A surface that mixes carboxylates with exposed hydrocarbon poses a double problem for a binder. The charged groups are costly to strip of water unless they find partners, while the nonpolar groups reward only a close fit. The site considered here, on a DUF6966 domain-containing protein from Pectobacteriaceae, is of this kind: acidic and hydrophobic side chains lie together on helices, beside a polar loop. The binder is a nanobody (VHH). All structures and changes in binding described here are predictions of a computational model, not experimental observations.

The target sequence is: MIKSVEIKEILSEMAFLLADCNVSDWSNILLRLHSYIDDDPQDAIYRILNLYGGMGSLNDLVLCKNGQILQAENDIFDELRTRLYELSVSH

The starting nanobody is: EVQLVESGGGLVQPGRSLTLSCAASGSISDSDFMGWYRQAPGKQRELVAAILNRRTFYADSVKGRFTISRDNAKNSIYLQMNSLRPEDTALYYCARRFPESGPLQYWGQGTQVTVSS

The predicted pose of the binder on its target:
């Protein structure tokens, strides 16, 4: 069973945090997947999983503003990133 | 229409406590991000405490002293601030994001907290 509602909620929140930190390319990637998942859930989940792993992947992102790591925002982002992976592999 | 109204700010002595409240128009749910930000003069606004999916998050500077809570039946969140210090002096803002809002974050007007002897 596909849990697309929860996946979309997570994508939206992650995309906000990225945009707020001027990581606009990644924010736009997540927003496109947010829009796409209802059209083709299986392909959207495949594409989400391809964002993880390797250098320069979703796993490498750290939220910063003005040279400062945003500790609380990164804790939220870490929680969401982990949950998104868990939901994606369980489909 | 989304509105957020903060209350509970004031002038207090170091070591004392305050409780901030934020009432939201309309229903809130566990999937909504809700949080407290603060901004001191000359500093950038910082996230102090947040609640999302029943998980709470805190800035290191307030861990152990501040507690965020949410009451969905009252459409409200709260910030219990204990052991207040002069460096906690700031304008405190409530913020809300929900999945349907897209890139929008909604803000309250702010409530001033001043910690001074």
């Amino acid at each position: 069973m596909i849990k697309s509602v929860e996946i979309k909620e997570i994508l939206s929140e992650m995309a906000f945090l990225l945009a707020d930190c001027n990581v606009s390319d990644w924010s736009n990637i997540l927003l496109r997947l947010h829009s796409y998942i209802d059209d083709d859930p299986q392909d959207a989940i495949y594409r989400i999983l391809n964002l993880y792993g390797g250098m320069g992947s979703l796993n490498d992102l750290v939220l910063c503003k003005n040279g400062q790591i945003l500790q609380a925002e990164n804790d939220i982002f870490d929680e969401l990133r982990t949950r998104l992976y868990e939901l994606s592999v369980s489909h | 229409e989304v509105q957020l109204v903060e209350s509970g700010g004031g002038l207090v002595q170091p070591g004392r406590s305050l409780t901030l409240s934020c009432a939201a128009s309309g229903s809130i749910s566990d999937s909504d991000f809700m949080g407290w930000y603060r901004q001191a003069p000359g500093k950038q606004r910082e996230l102090v405490a947040a609640i999302l999916n029943r998980r709470t998050f805190y800035a290191d500077s307030v861990k152990g002293r501040f507690t965020i809570s949410r009451d969905n039946a009252k459409n409200s969140i709260y910030l219990q601030m204990n052991s207040l210090r002069p460096e906690d002096t700031a304008l405190y803002y409530c913020a809300r994001r929900f999945p349907e809002s897209g890139p929008l974050q909604y803000w309250g007007q702010g409530t001033q907290v001043t910690v001074s002897s």

Residues are numbered sequentially along each chain, not by an antibody scheme. In the starting model, the binder's CDR1 and CDR3 face target E9, E13 and F16, while CDR2 covers the stretch from target Q71 to L80. The framework also takes part: binder L47 lies against target A72 and E73, and binder Q44 and D60 hydrogen bond to target N66 and Q71, respectively. Each round edits the current lead, initially this design, and is judged against it.

Round 1 combines F33S in CDR1 with L52V in CDR2, and the variant ranks far lower. In the starting design, binder F33 rests against target E13 and binder L52 against target L80; after the edits, the model cannot place the nanobody with confidence. Both edits remove nonpolar surface, a plausible cause, but their effects cannot be separated here.

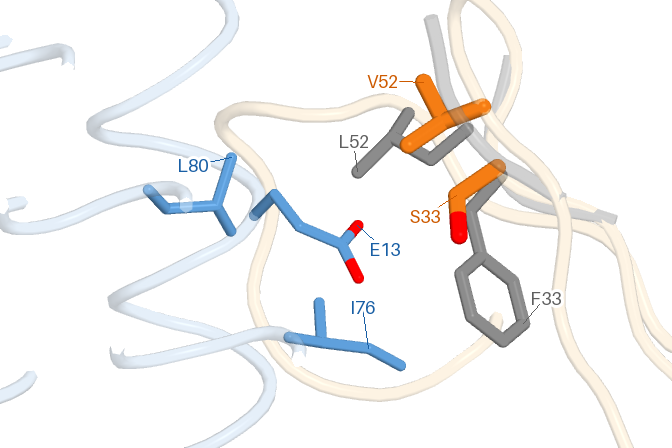
L52V and F33S near target E13, I76 and L80, with the variant laid onto the earlier pose, old side chains in gray, new ones in orange and target residues in blue. Each close-up shows one of several predicted models, with close polar atoms joined by dashes; only those that persist from model to model count as bonds in the text.

Round 2 pairs F33Y with P103G in CDR3, and predicted affinity decreases sharply. Binder F33 meets target E13 and binder P103 grazes target F16 in the lead, but the variant has no reliable pose for comparison. Tyrosine adds a hydroxyl that must be accommodated, and glycine frees a backbone that proline restrains. Either could be responsible, and neither is kept.

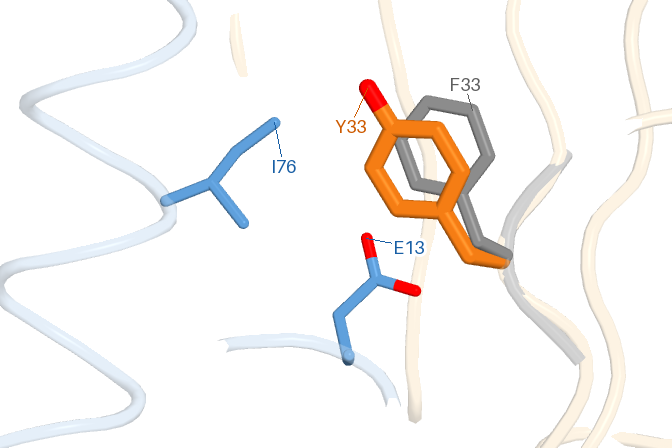
F33Y beside target E13 and I76, with the variant laid onto the earlier pose.

Round 3 introduces S31R in CDR1 and A59L in CDR2, and the design is more likely to bind, by the model. Where binder S31 only brushes target E9, the arginine lies along that glutamate and forms a salt bridge with it. Binder L59, like the alanine before it, makes only light contact with target Q71 and A72. A long cationic side chain suits this acidic helix, although the paired change cannot assign the gain to it. Both edits pass into the current lead.

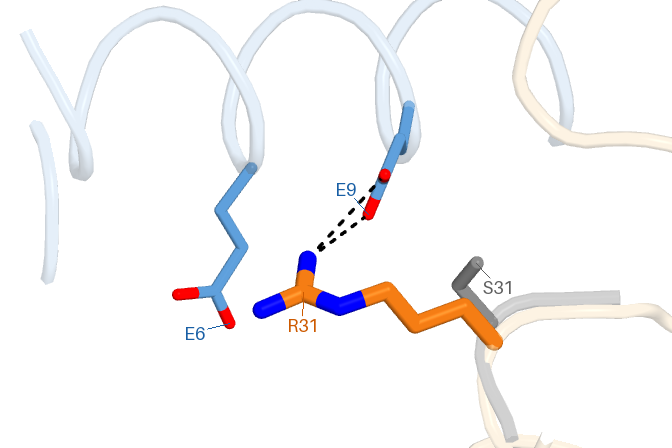
S31R with target E6 and E9.

Round 4 makes L52V alone, which is strongly disfavored by the calculation. In the current lead, binder L52 just reaches target I76 and L80, whereas valine holds no persistent contact with the target. The shorter side chain probably cannot span the gap to this hydrophobic patch. The same edit may therefore account for at least part of the loss in round 1, and leucine stays.

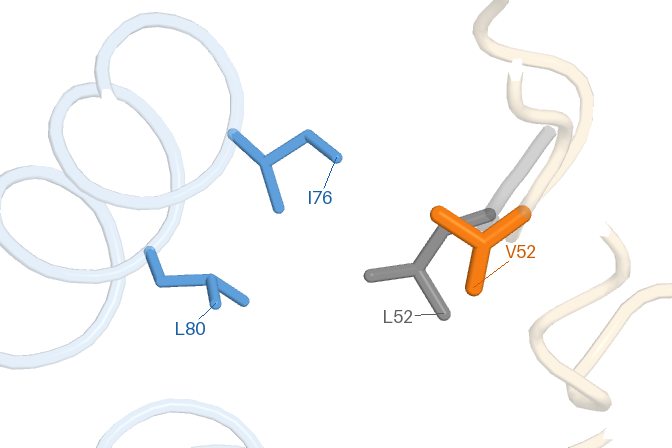
L52V with target I76 and L80.

In round 5, L59A accompanies R97L in CDR3, and the variant is expected to be a much weaker binder. Binder R97 forms a salt bridge with target E13 and leans on target F16, while binder L59 skims target Q71 and A72. No dependable pose emerges after the change. Leucine cannot pair with a carboxylate, which makes position 97 a suspect, but the reversion at 59 may also contribute. The lead is unchanged.

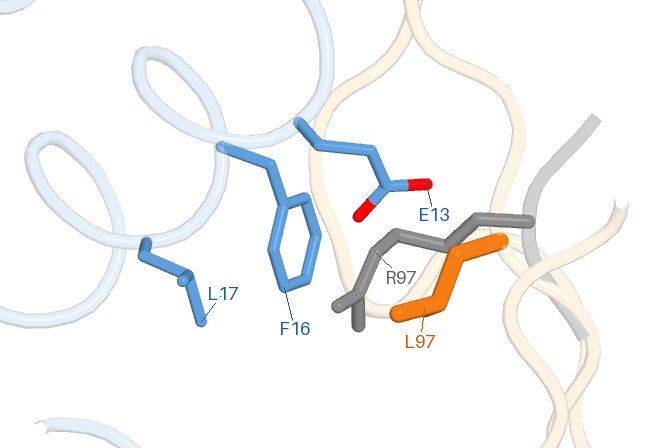
R97L near target E13, F16 and L17, with the variant superposed on the earlier pose.

Round 6 makes G102H in CDR3, and predicted affinity is essentially unchanged. The backbone of binder G102 hydrogen bonds to target S12. Histidine retains only a glancing contact with that serine, but a backbone hydrogen bond to it appears from binder E100. The loop seems to exchange one interaction for an equivalent, and the edit is not carried forward.

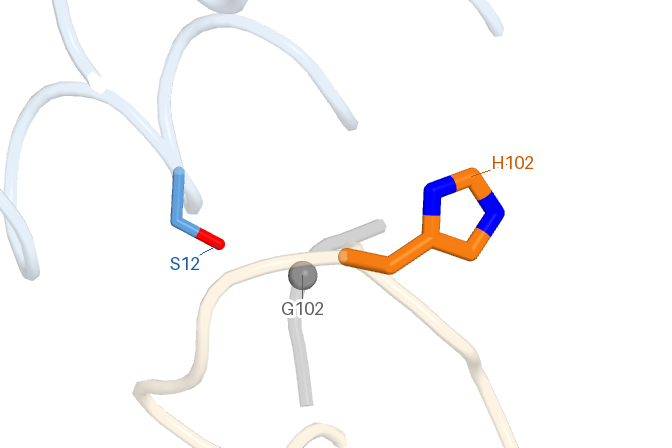
G102H beside target S12.

Round 7 joins F57L in CDR2 to P103M, and the result ranks far below the current lead. The ring of binder F57 spreads over target D75, I76 and E79, whereas binder P103 has only marginal contact with target F16. The variant's placement is uncertain. Loss of the broad aromatic face is a reasonable explanation, though a change in CDR3 conformation is also possible, and both edits are dropped.

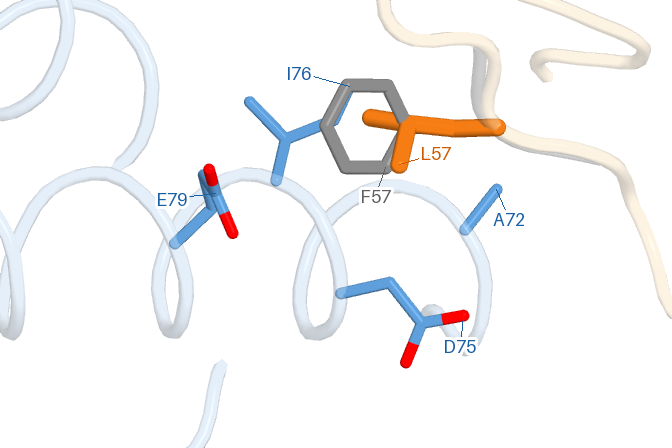
F57L near target A72, D75, I76 and E79, with the variant laid onto the earlier pose.

With R31P and P99M in round 8, the nanobody is far less likely to bind, by the model. Both original residues lie against target E9, and binder R31 also pairs with its charge. Proline at 31 removes that charge and constrains CDR1, while methionine at 99 relaxes a constraint in CDR3. The model settles on no trustworthy complex, so these effects remain unresolved, and the lead stands.

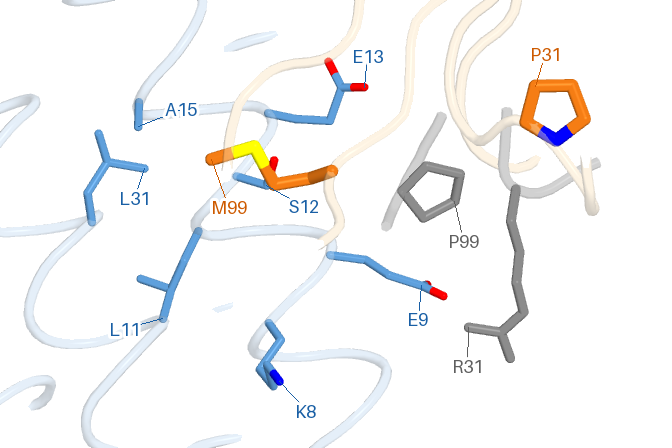
P99M and R31P among target residues including E9, S12 and E13, with the variant laid onto the earlier pose.

Round 9 makes F33Y alone, and predicted affinity increases. In this background, phenylalanine and tyrosine both touch target E13 and I76 only lightly, so the contacts do not explain the gain. A hydroxyl may simply suit the partly polar surroundings. The contrast with round 2 suggests that P103G is the harmful edit there, although the lead has since acquired R31 and L59, which could alter how tyrosine fits. Y33 joins them in the current lead.

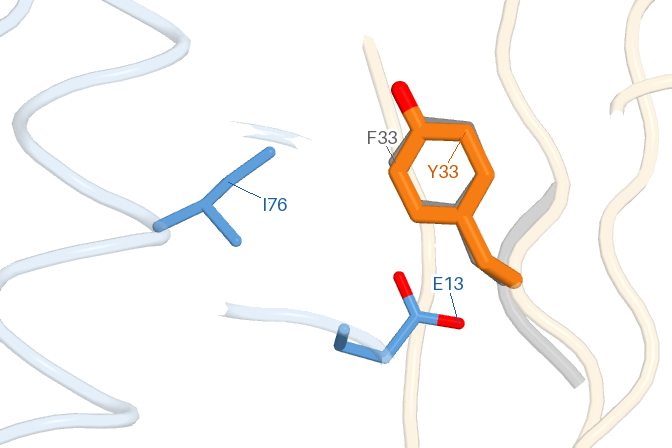
F33Y with target E13 and I76.

Round 10 makes F57T, and the calculation strongly disfavors it. The contact of binder F57 with target D75, I76 and E79 gives way to a complex that cannot be modelled reliably. Threonine is small and polar, and presumably cannot cover the isoleucine and the aliphatic parts of the neighboring acids as a flat ring does. The edit is discarded.

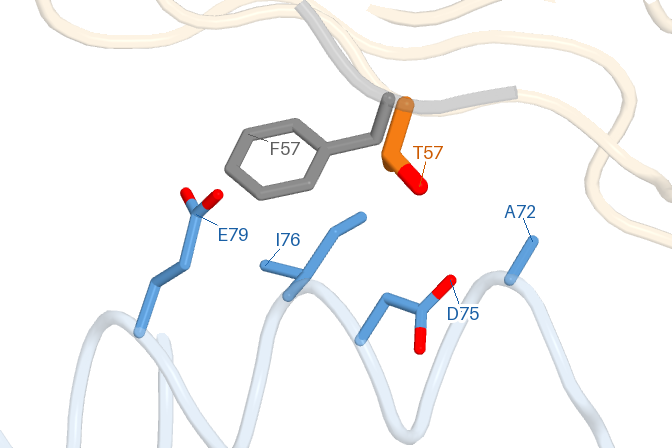
F57T with target A72, D75, I76 and E79.

Round 11 makes F57I at the same position, and this variant also ranks far lower. Isoleucine offers the patch around target I76 a fully hydrophobic side chain, yet the pose is again uncertain. Taken with threonine, and with leucine in the paired edit of round 7, this suggests that hydrophobicity is insufficient and that the size or flatness of the ring matters. Binder F57 is retained.

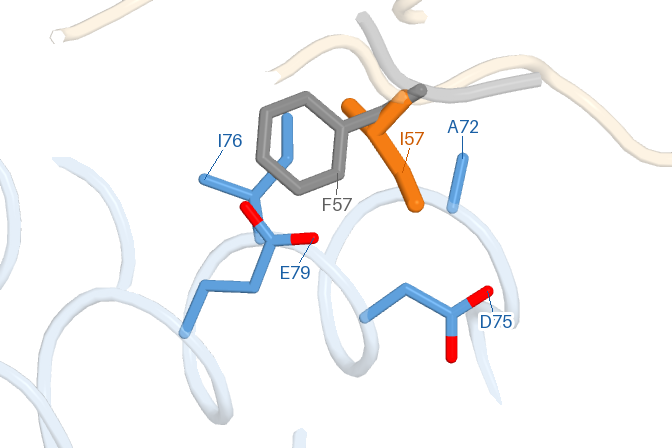
F57I with target A72, D75, I76 and E79.

In round 12, A50S in CDR2 brings a large decrease in predicted affinity. The methyl group of binder A50 only just meets target I76, and the serine variant finds no well-defined position on the target. So slight a contact does not explain so large a loss. One possibility is that the added hydroxyl is shielded from water without gaining a partner. Alanine remains in the lead.

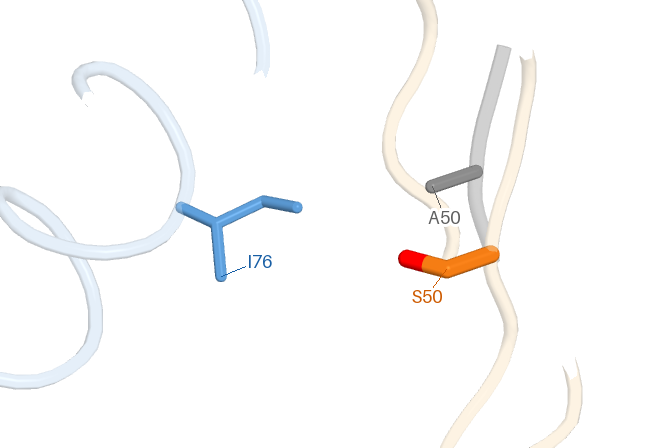
A50S beside target I76.

Round 13 makes R97L alone, and the design is expected to bind much more weakly. The edit removes the side chain that pairs with target E13 and rests against target F16, and no credible pose remains. Unlike round 5, this variant isolates position 97. Leucine could in principle still meet the aromatic ring, so the missing charge or reach of arginine is the likelier cause. The arginine stays.

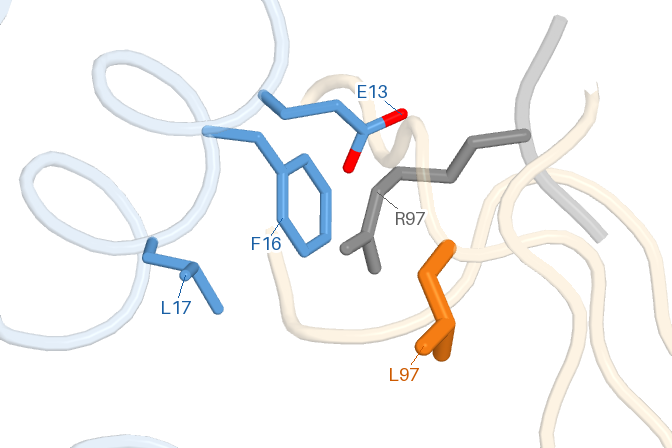
R97L with target E13, F16 and L17, the variant being laid onto the earlier pose.

Round 14 combines R55N in CDR2 with P99E, and the variant ranks far lower. In the current lead, binder R55 forms a salt bridge with target E79, and binder P99 sits against target E9. The variant adopts a different pose, in which binder N55 contacts target Q68 and I69 and hydrogen bonds to the I69 backbone, while binder E99 has no lasting target contact. Both edits make the binder more negative opposite an acidic surface, which may explain the displacement, although neither is isolated. Neither is kept.

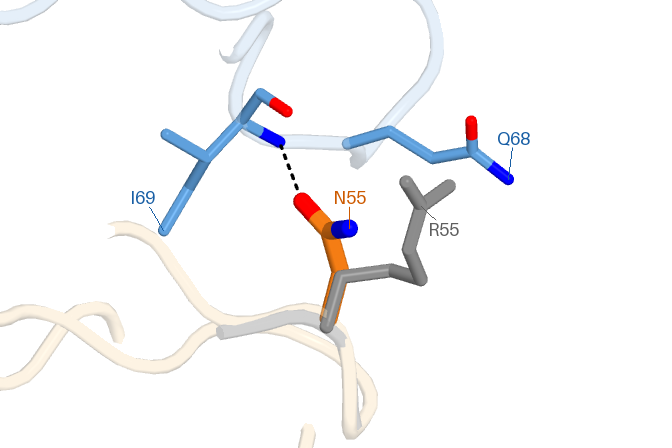
R55N near target Q68 and I69, with the old binder laid onto the new pose.

Round 15 applies the reversions R31S and L59A, and predicted affinity decreases steeply. The edits remove the arginine that pairs with target E9 and shorten the side chain beside target Q71 and A72, leaving the binding mode unresolved. Since this variant is the starting design with only F33Y added, the benefit of tyrosine appears to depend on one or both edits from round 3. The lead keeps both.

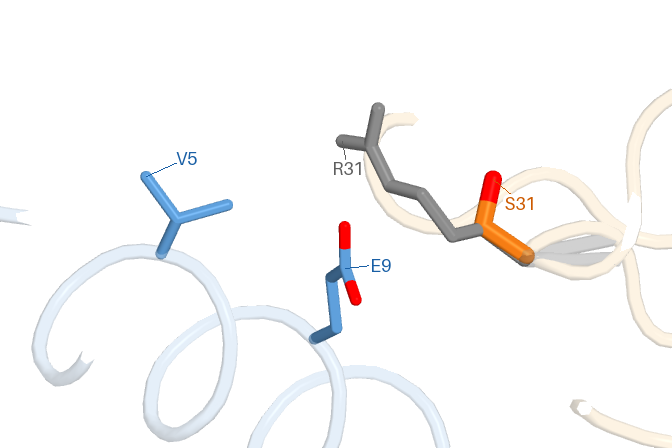
R31S near target V5 and E9, with the variant superposed on the earlier pose.

Round 16 introduces Q105W in CDR3, and the nanobody is much less likely to bind, by the model. Binder Q105 lies against target F16, whereas the tryptophan variant cannot be positioned with any certainty. An indole can pair well with a phenyl ring, but here it may be too bulky, or the position may need a polar amide. Glutamine is retained.

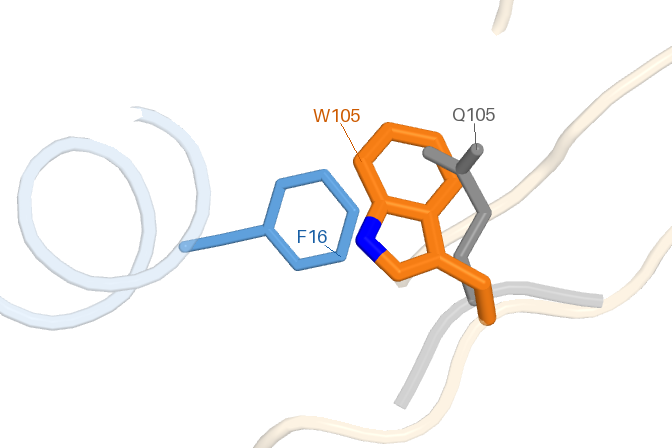
Q105W beside target F16, with the variant laid onto the earlier pose.

Round 17 makes L59M, which is heavily disfavored by the calculation. Methionine grazes target Q71 and A72 much as leucine does, and the differences appear elsewhere. Binder Y33 and R97 gain packing against target E13, and binder P103 against target L31. Meanwhile, hydrogen bonds are lost from binder Q44 to target Q68, and from binder D60 and the Y58 backbone to target Q71. The longer, unbranched side chain may shift the nanobody at the expense of these polar contacts, and it is not adopted.

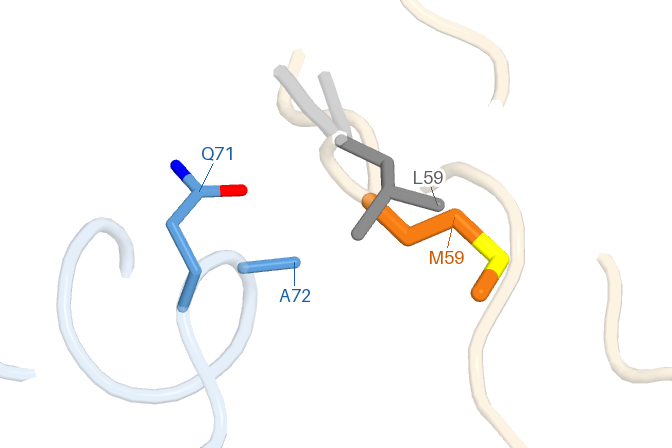
L59M with target Q71 and A72.

Round 18 makes L59A alone, and the variant ranks lower. Alanine keeps the light contact with target Q71 and A72, but the hydrogen bond from binder Q44 to target Q68 disappears. A close approach of like charges, binder D60 and target D75, also goes, evidently without compensating. Leucine stays, and may act by seating the neighboring framework. The larger loss in round 15, where R31S accompanies this edit, suggests that binder R31 makes its own contribution.

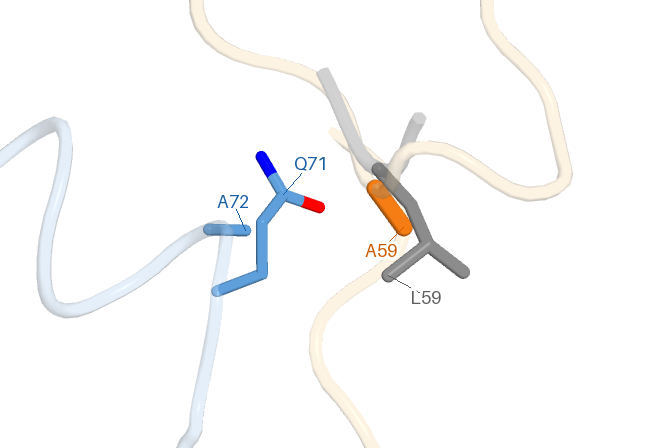
L59A with target Q71 and A72.

Round 19 makes Q105I, and the design is expected to be a far weaker binder. Isoleucine rests against target F16 just as glutamine does, so the contacts leave the loss unexplained. Because tryptophan also fares badly, the position may depend on the polarity or the slender, flexible shape of glutamine. The edit is not kept.

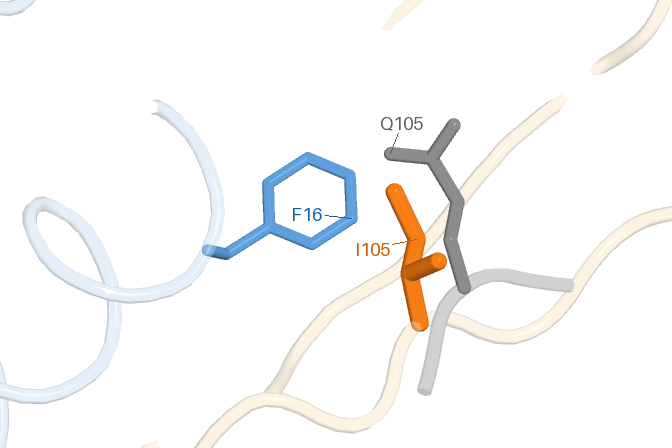
Q105I beside target F16.

The best design overall is the lead from round 9, which carries S31R, F33Y and A59L. It ranks far higher than the starting nanobody, and its interface is predicted with confidence.

Its sequence is: EVQLVESGGGLVQPGRSLTLSCAASGSISDRDYMGWYRQAPGKQRELVAAILNRRTFYLDSVKGRFTISRDNAKNSIYLQMNSLRPEDTALYYCARRFPESGPLQYWGQGTQVTVSS

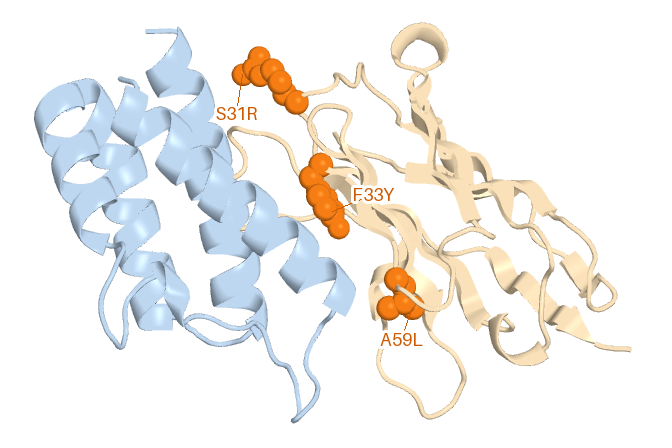
The whole final complex, with the target in pale blue, the binder in pale orange and the side chains that differ from the start as orange spheres.

Against this target, the predictions favor a binder that answers the helical glutamates with arginine: binder R31 for target E9, R97 for target E13 and R55 for target E79, although the role of R55 is never tested alone. For the patch around target I76 and L80, they favor an aromatic ring at binder position 57, the reach of leucine at 52 and a small nonpolar residue at 50. Leucine is preferred at binder position 59 and, with R31 and L59 present, tyrosine at 33, even though both touch the target only lightly. Binder P99 and Q105 cover target E9 and F16, binder L47 lies against target A72 and E73, and binder Q44, Y58 and D60 supply hydrogen bonds to target N66, Q68 and Q71.

The calculations disfavor removing positive charge, shrinking the hydrophobic side chains of CDR2 and replacing binder Q105 with a bulky hydrophobic residue. Changes to the CDR3 prolines also warrant caution, though that evidence comes only from paired edits. Even conservative substitutions such as L52V, A50S and L59M carry large predicted penalties, so a light contact should not be taken to mean that a position is free to vary.